The target was a bacterial plasmid stabilization protein, with the sequence: MSNFRIFETDEFKKKLDKLSAKNRKLITSKLKDYVYPQLKENPFWGTNVKKLNEYDPDTWRYRMGKYRIFYSIGKEDDIIYILTIEARKDAYKKKG

The starting binder was a nanobody, numbered sequentially rather than by an antibody scheme: QVQLVESGGGLVQPGGSLRLSCAASGRGGIPLAVNWVRQPPGKGLEWVSGILQLTGDKVYADSVEGRFTIIRDNDKKMVYLQMTSLKTEDTAVYYCAKDDLGLFGRGRELWSEGQGTQVTVSS

Predicted complex (target, then binder):
Amino acid sequence: MSNFRIFETDEFKKKLDKLSAKNRKLITSKLKDYVYPQLKENPFWGTNVKKLNEYDPDTWRYRMGKYRIFYSIGKEDDIIYILTIEARKDAYKKKG
Amino acid sequence: QVQLVESGGGLVQPGGSLRLSCAASGRGGIPLAVNWVRQPPGKGLEWVSGILQLTGDKVYADSVEGRFTIIRDNDKKMVYLQMTSLKTEDTAVYYCAKDDLGLFGRGRELWSEGQGTQVTVSS
Repeated sequence: MSNFRIFETDEFKKKLDKLSAKNRKLITSKLKDYVYPQLKENPFWGTNVKKLNEYDPDTWRYRMGKYRIFYSIGKEDDIIYILTIEARKDAYKKKG
Repeated sequence: QVQLVESGGGLVQPGGSLRLSCAASGRGGIPLAVNWVRQPPGKGLEWVSGILQLTGDKVYADSVEGRFTIIRDNDKKMVYLQMTSLKTEDTAVYYCAKDDLGLFGRGRELWSEGQGTQVTVSS
């Protein structure tokens, strides 16, 4: 009953579409086979999961090789919102 | 419990420029995403622009792309909307709003609780 569901946002899908077809296939396969099953069981902690404490609402990062996936959790609807993906650590761009 | 307060509105002539400010206050963290929405006279809310604060990703409505720029300053907890080449149809009350889901007006309607800031573009 408390299984989480995955919702891929438009921004995430746009980022995937900008990748090469080869990389998009590899990432999509890893998401389906490893990442999403793990997150659906427990999106709050586990291997490759880190909570980012500076954001409201709470936001998490999943490390997937050279990629980082960022997500938030709608606690009242049990939906994991996949916000975006970055190929590098561009997510920590200079504030300014 | 982050509160957003808009400011910077005013009266400008067509073709003019204006910079709106969205100040975050309260004890919360950085809002995950912030949207600008506007309400033209006698009409409902219209999504204008959004930014994902985590990555700096920006999104614009077609009607403002190329004319408006959303800008973040996470150190000051500020988001700005730099508007240029203003048109009479840009006349509206502008609101900034938290976007807890990062959907940028594409999945759900967004609501603002602030008073907004009036922008009037008139000759």

All structures and all effects of substitutions described here were inferred from computational predictions, and none was measured.

The first mutant carried G29K+W111D. Binder G29 had only grazed target E54 and D56, and binder W111 had made no lasting contact. Through these substitutions the predicted affinity rose, and the mutant became the incumbent, the design on which further changes were made. The new lysine lay against target E54, Y55 and D56 and formed a salt bridge with target D58, while binder D111 remained out of steady contact. A positive side chain plausibly suited this acidic loop, although neither substitution was tested alone.

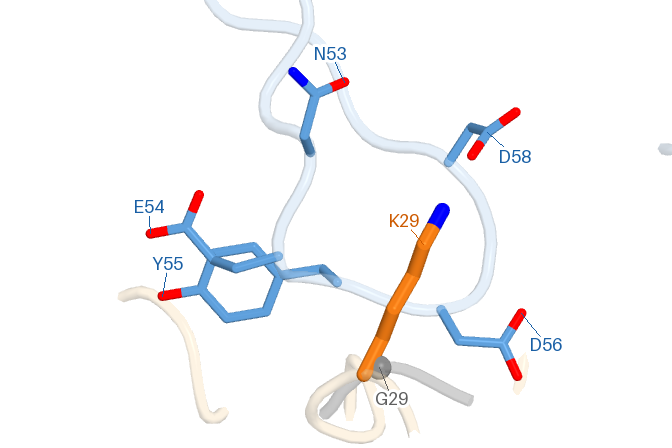
Binder G29K beside target N53, E54, Y55, D56 and D58, with the old side chain in gray, the new one in orange and target residues in blue. Dashes in these pictures mark polar contacts in a single prediction; the text counts only contacts that most of the models share.

T55V replaced a binder threonine that rested on target F70, a strand residue. With this substitution the binder was expected to bind about as tightly as before, and the incumbent was retained. The valine touched target F70, T84 and E86. Exchanging a hydroxyl for a methyl group preserved the size and branching of the side chain, and the wider contact brought no evident gain in this background.

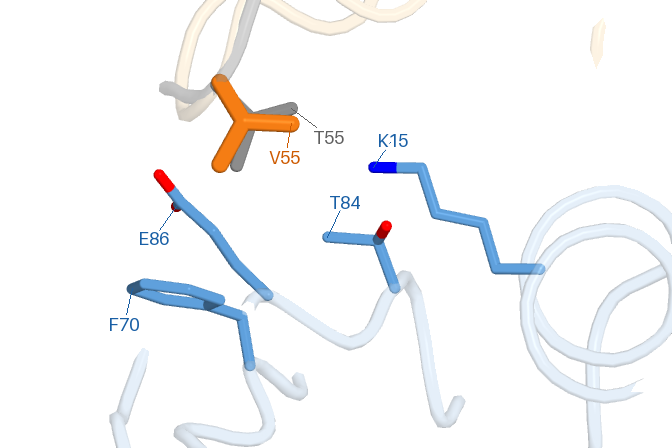
Binder T55V with target K15, F70, T84 and E86.

In K29R+L103N, the residues replaced were the binder lysine on the acidic loop and a binder leucine that lay against target T9. In the prediction the pair seemed to hurt binding, and it was discarded. The arginine kept the lysine's contacts and added a salt bridge to target D56 and a hydrogen bond to the backbone of target Y55, whereas the asparagine scarcely reached target T9. The loss of leucine packing may have outweighed the new polar bonds, but the two effects could not be separated.

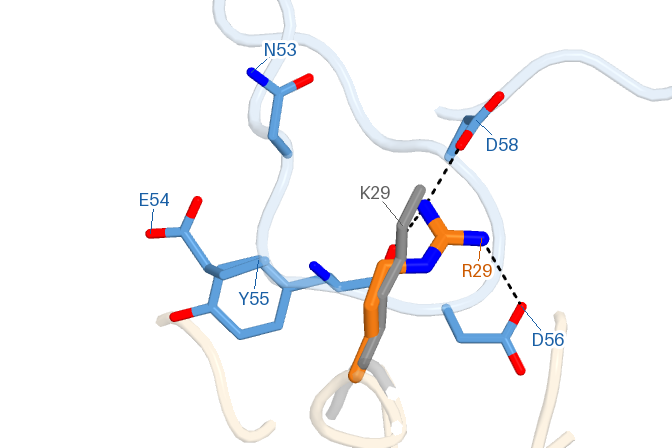
Binder K29R with target N53, E54, Y55, D56 and D58.

Binder L54, which sat against the aromatic rings of target Y55 and F70, was next changed by L54T. Relative to the incumbent, this was predicted to give a poorer binder. The threonine still touched both rings, and neighbouring binder T55 gained a contact with target T84. Since the partners at position 54 were unchanged, the likely cost lay in presenting a polar hydroxyl to a largely nonpolar patch.

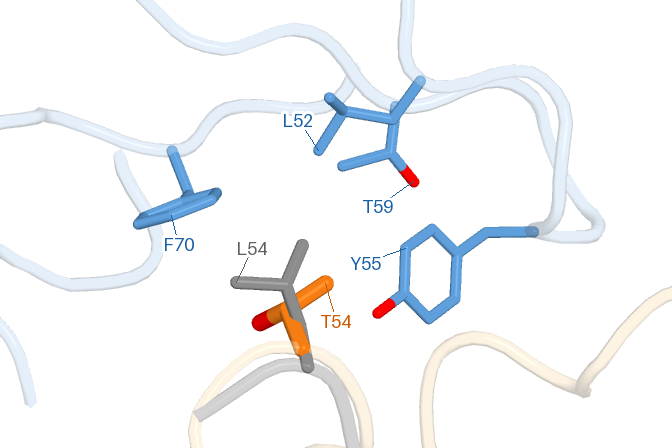
Binder L54T with target L52, Y55, T59 and F70.

L52D exchanged the binder leucine that covered target T84 for an aspartate. The substitution was expected to weaken the complex and was not kept. The carboxylate lay near the like charge of target E11, and the binder shifted on the target. Binder V2 gained a hydrogen bond to target D56, but binder L32 lost its backbone pairing with that residue, and binder D57 lost its hydrogen bond to target T84. Repulsion and the loss of nonpolar packing probably both contributed.

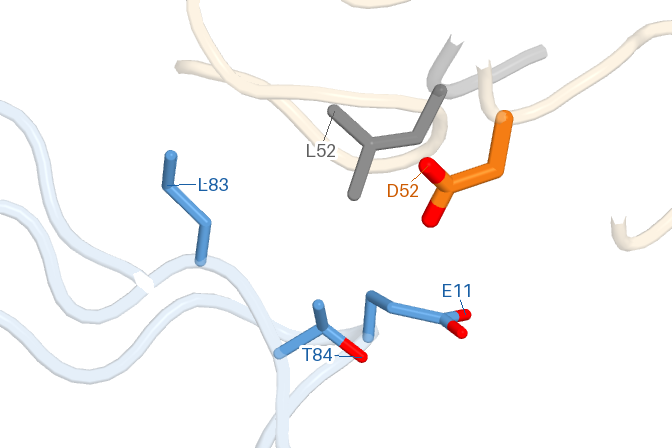
Binder L52D with target E11, L83 and T84.

D100S shortened a binder aspartate that leaned on target P57. When the binder was modified in this way, its computed affinity held roughly steady, and the incumbent stood. The serine barely brushed the proline; elsewhere, binder I30 gained contact with target E54 and binder L32 lost contact with target L83. Neither the charge of the aspartate nor its packing appeared to contribute much.

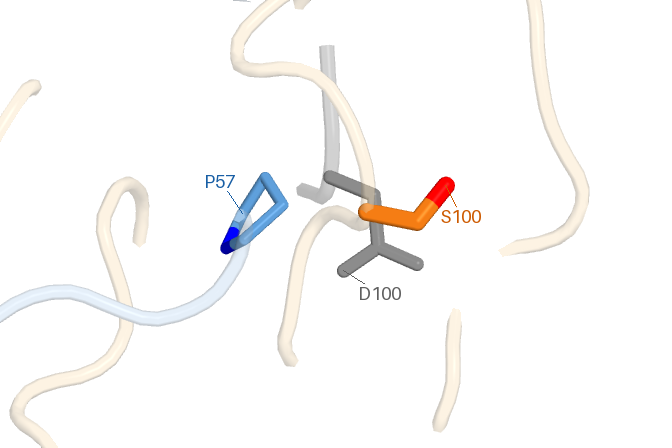
Binder D100S with target P57.

The next mutant was L32H+L101W. Binder L32 had paired its backbone with that of target D56 and laid its side chain on target P57 and L83, while binder L101 had rested on target Y81. With both substitutions the binder was expected to bind less tightly, so the leucines stayed. The histidine preserved the old contacts and added target Y55, and the tryptophan spread over target P57, S72, I73, G74 and Y81. However, binder T55 lost target F70, and binder D57 lost its hydrogen bond to target T84. The bulkier rings may have gained local contact at the expense of the fit elsewhere.

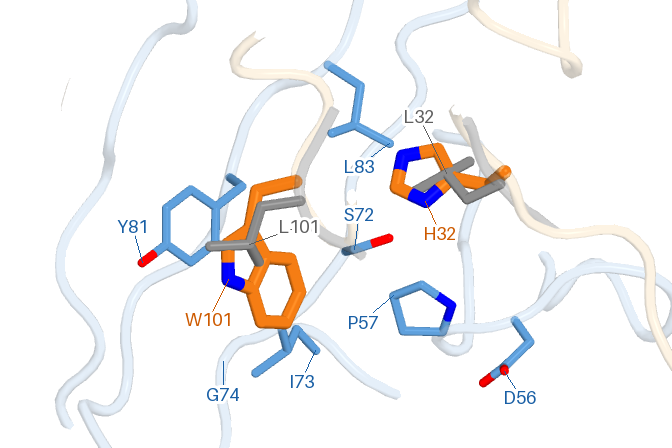
Binder L32H+L101W with target D56, P57, S72, I73, G74, Y81 and L83.

I30Y+L32Y altered the same binder L32 together with binder I30, which had touched target Y55 and formed backbone hydrogen bonds with target E54 and D56. As modelled, this pair seemed to hurt binding severely, and it was rejected. The binder could not be placed reliably on the target, so no new contacts could be assigned. One possible explanation was that two large rings could not be accommodated where the backbones had to approach closely.

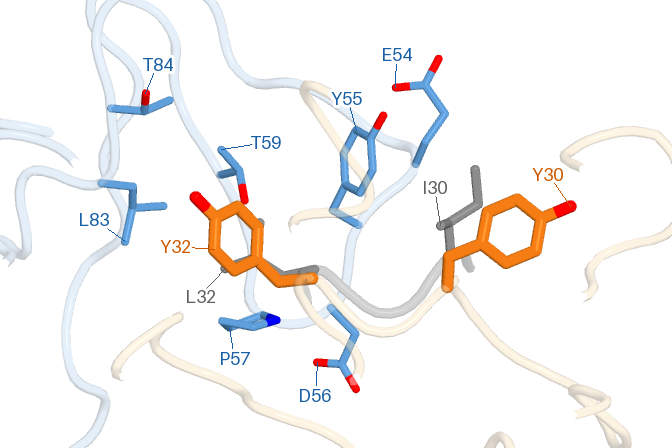
Binder I30Y+L32Y with target E54, Y55, D56, P57, T59, L83 and T84.

I30N+L52Y replaced the binder isoleucine on target Y55 and the binder leucine on target T84. Against the incumbent, the result was predicted to be a poorer binder. The asparagine retained the backbone bonds and the contact with target Y55. The tyrosine, however, lay on target L83 instead of T84, and binder L32 lost its own contact with L83. Crowding by the ring or greater polarity at binder position 30 could each have been responsible.

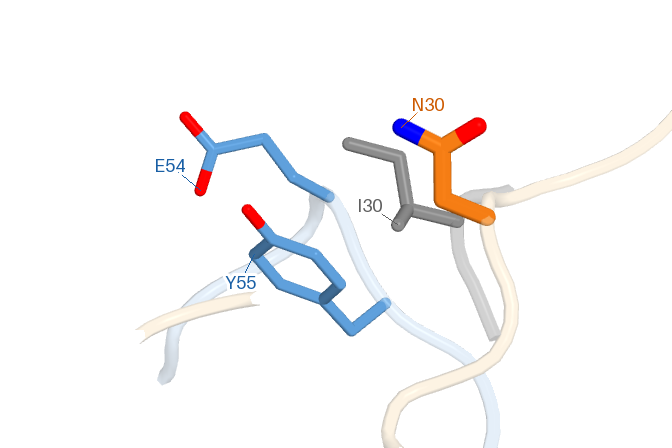
Binder I30N with target E54 and Y55.

L54P placed a proline where the binder leucine had met target Y55 and F70. This was expected to strengthen the complex, and the mutant became the incumbent. The proline kept both aromatic partners, while binder I30 gained contact with target E54 and binder Q53 with target Y55. Taken with L54T, the result suggested that a smaller residue was acceptable here provided that it stayed nonpolar. The proline ring may also have held the binder loop in a favorable shape.

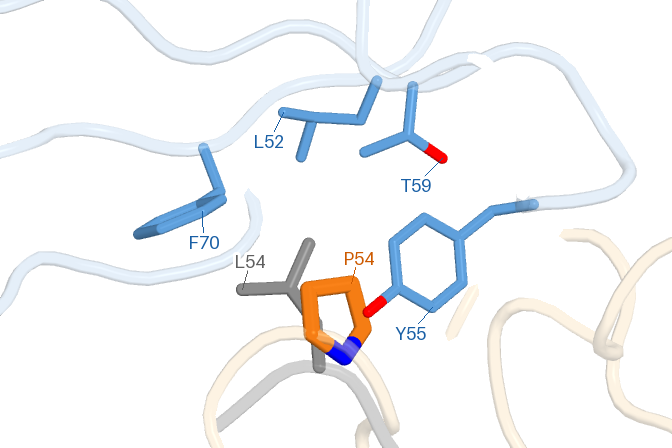
Binder L54P with target L52, Y55, T59 and F70.

Q53M+T55V changed the residues on either side of that proline. Binder Q53 had touched target Y55, and binder T55 by then lay against target F70, T84 and E86. Through this pair the modelled affinity rose, and both substitutions were carried forward. The valine kept the threonine's partners, and the methionine only skimmed target Y55. Elsewhere, binder N74 gained a hydrogen bond to target Y55, and binder K98 a salt bridge with target D56. Because T55V had been neutral earlier, the gain might have come from the methionine or from valine fitting better beside proline; the local contacts did not settle the matter.

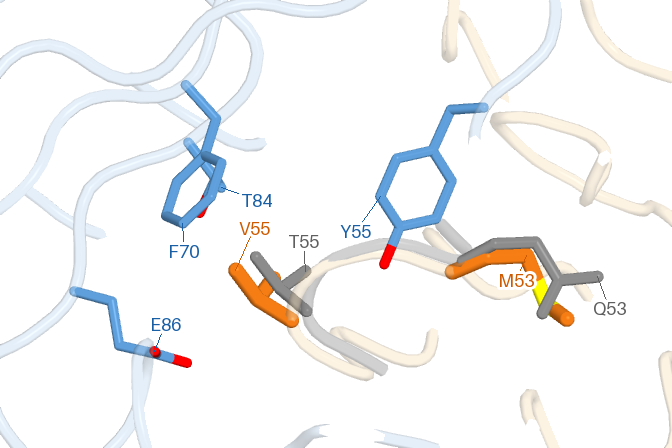
Binder Q53M+T55V with target Y55, F70, T84 and E86.

M53Y+D100R replaced the binder methionine at the edge of target Y55 and the binder aspartate on target P57. With these substitutions the binder was expected to bind far less tightly, and neither was kept. The tyrosine settled on target Y55, but the arginine hardly met target P57, and the bonds recently gained by binder N74 and K98 disappeared. As serine had been tolerated at position 100, loss of the acid alone was an unlikely cause. The long, positive arginine or the bulky tyrosine was more plausibly at fault.

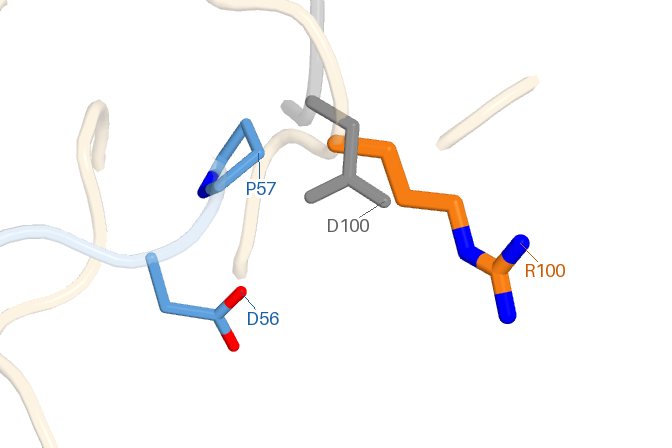
Binder D100R with target D56 and P57.

In A33S+F104I, the binder alanine had lacked any stable target contact, and the binder phenylalanine had lain against E11 on a target helix. The pair seemed to help predicted binding and passed into the incumbent. The serine likewise made no stable contact, and the isoleucine remained on target E11. Backbone hydrogen bonds appeared from binder V2 to target D56 and from binder L101 to target S72, while contacts made by binder N74, K98 and D100 were lost. A small resettling of the interface was possible, but the contacts at the substituted positions did not explain the gain.

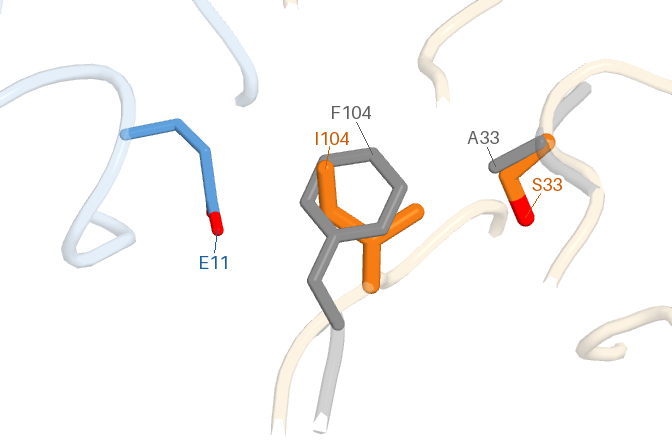
Binder A33S+F104I with target E11.

D99W put a tryptophan in place of a binder aspartate that had marginal contact with target P57. Compared with the incumbent, the mutant was predicted to be a poorer binder and was set aside. The tryptophan found no steady partner on the target, although binder K98 recovered its salt bridge with target D56 and binder L101 reached target G74. These contacts did not account for the decline, which may have arisen within the binder's own loop.

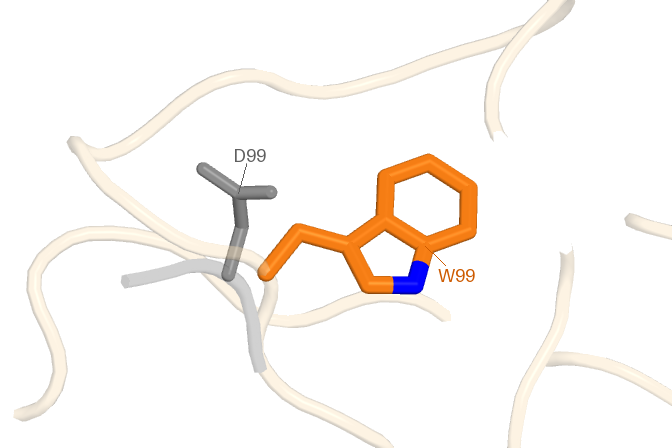
Binder D99W, with no target residue near enough to be drawn.

L32I+M53D altered the binder leucine that paired with target D56 and covered target P57, T59 and L83, along with the binder methionine near target Y55. The combination was expected to weaken the complex, and the incumbent remained. The isoleucine kept the backbone bond but traded target L83 for Y55, to which the aspartate formed a hydrogen bond. Binder K29 regained a salt bridge with target D58, while binder D57 came close to the like-charged target E11. Altered branching at position 32, or an extra negative charge near an acidic surface, may have outweighed the new bonds.

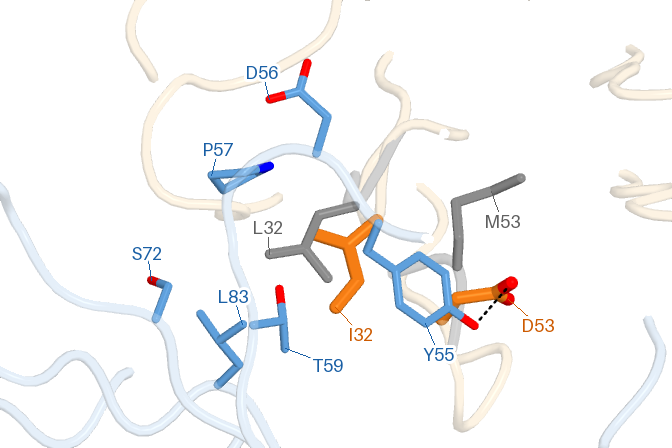
Binder L32I+M53D with target Y55, D56, P57, T59, S72 and L83.

K29Y+V55H removed the binder lysine, which had bonded to the backbone of target N53 and lain along target E54, Y55 and D56, and the binder valine on target F70, T84 and E86. With the binder so modified, its predicted affinity fell sharply, and the mutant was dropped. The tyrosine retained only target E54 and D56, and the histidine no longer touched target T84. Probably the acidic loop preferred a flexible cation, the strand surface preferred a compact side chain, or both.

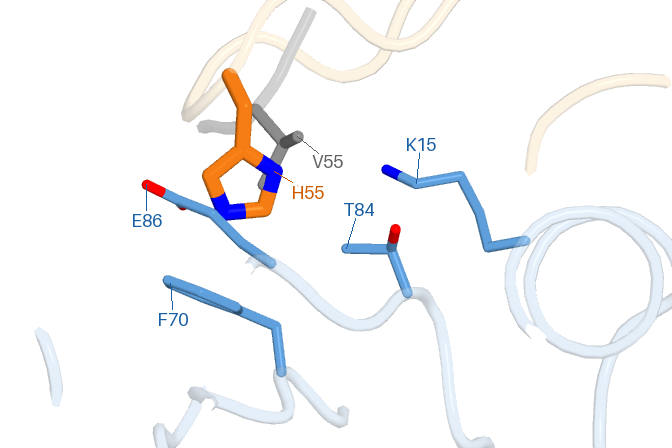
Binder V55H with target K15, F70, T84 and E86.

K29S+D57W replaced the same lysine and a binder aspartate that had formed a salt bridge with target K15 and a hydrogen bond with target T84. With this pair the binder was expected to bind much less tightly, and the incumbent was unchanged. The serine made only glancing contact with the acidic loop. The tryptophan lay across target E11, K15 and T84 without reproducing either polar bond, although binder R106 gained a salt bridge with target E11. Removing two charges that complemented the target was the likely cause, with the share of each unresolved.

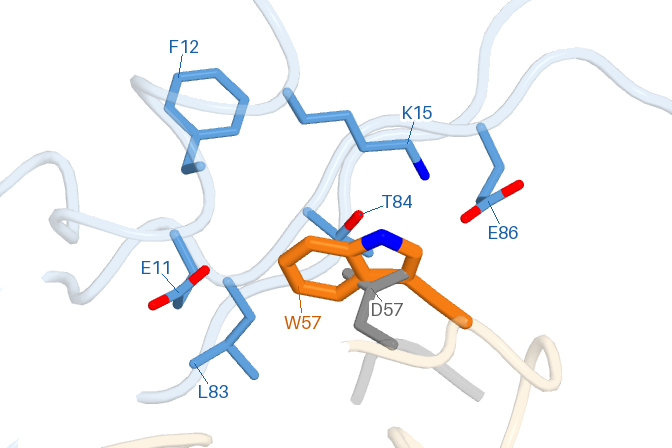
Binder D57W with target E11, F12, K15, L83, T84 and E86.

The best design overall therefore carried G29K+A33S+Q53M+L54P+T55V+F104I+W111D. It was predicted to bind far better than the starting nanobody, and its interface was modelled with confidence. Its sequence was: QVQLVESGGGLVQPGGSLRLSCAASGRGKIPLSVNWVRQPPGKGLEWVSGILMPVGDKVYADSVEGRFTIIRDNDKKMVYLQMTSLKTEDTAVYYCAKDDLGLIGRGRELDSEGQGTQVTVSS

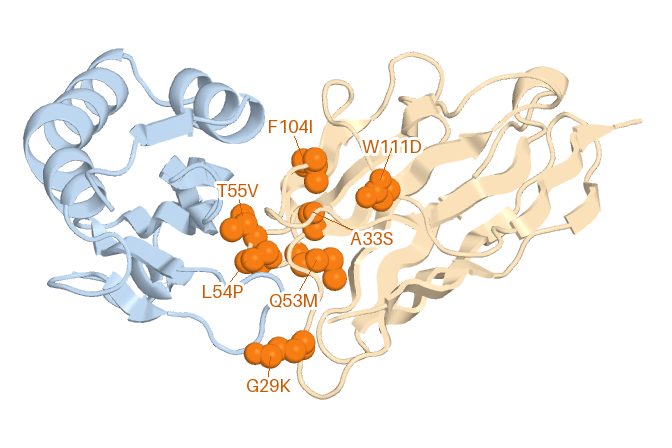
The final complex, with the target in pale blue, the binder in pale orange and the side chains that differ from the start as orange spheres.

Taken together, the predictions favored a binder that ran its backbone along the target's acidic loop, with binder I30 and L32 hydrogen-bonded to target D56, I30 also to target E54, and a long positive side chain, binder K29, alongside. Over target Y55 and the strand residues F70, L83 and T84, they favored nonpolar side chains of modest size: leucine at binder positions 32 and 52, proline at 54 and valine at 55, where threonine had earlier served about equally well. Binder D57 supplied a negative partner for target K15 and a hydrogen bond to target T84. Aliphatic residues completed the interface, with binder L101 and L103 on target Y81 and binder I104 on target E11.

The predictions most clearly disfavored an acid at binder position 52, a polar threonine at 54 and a tryptophan at 99, each of which was tested alone. Paired substitutions argued, less directly, against giving up the charges of binder K29 and D57 or placing arginine at position 100. Every mutant that introduced an aromatic ring was predicted to bind less well, even where the ring touched more of the target, so the predictions favored compact packing and matched charges over added bulk.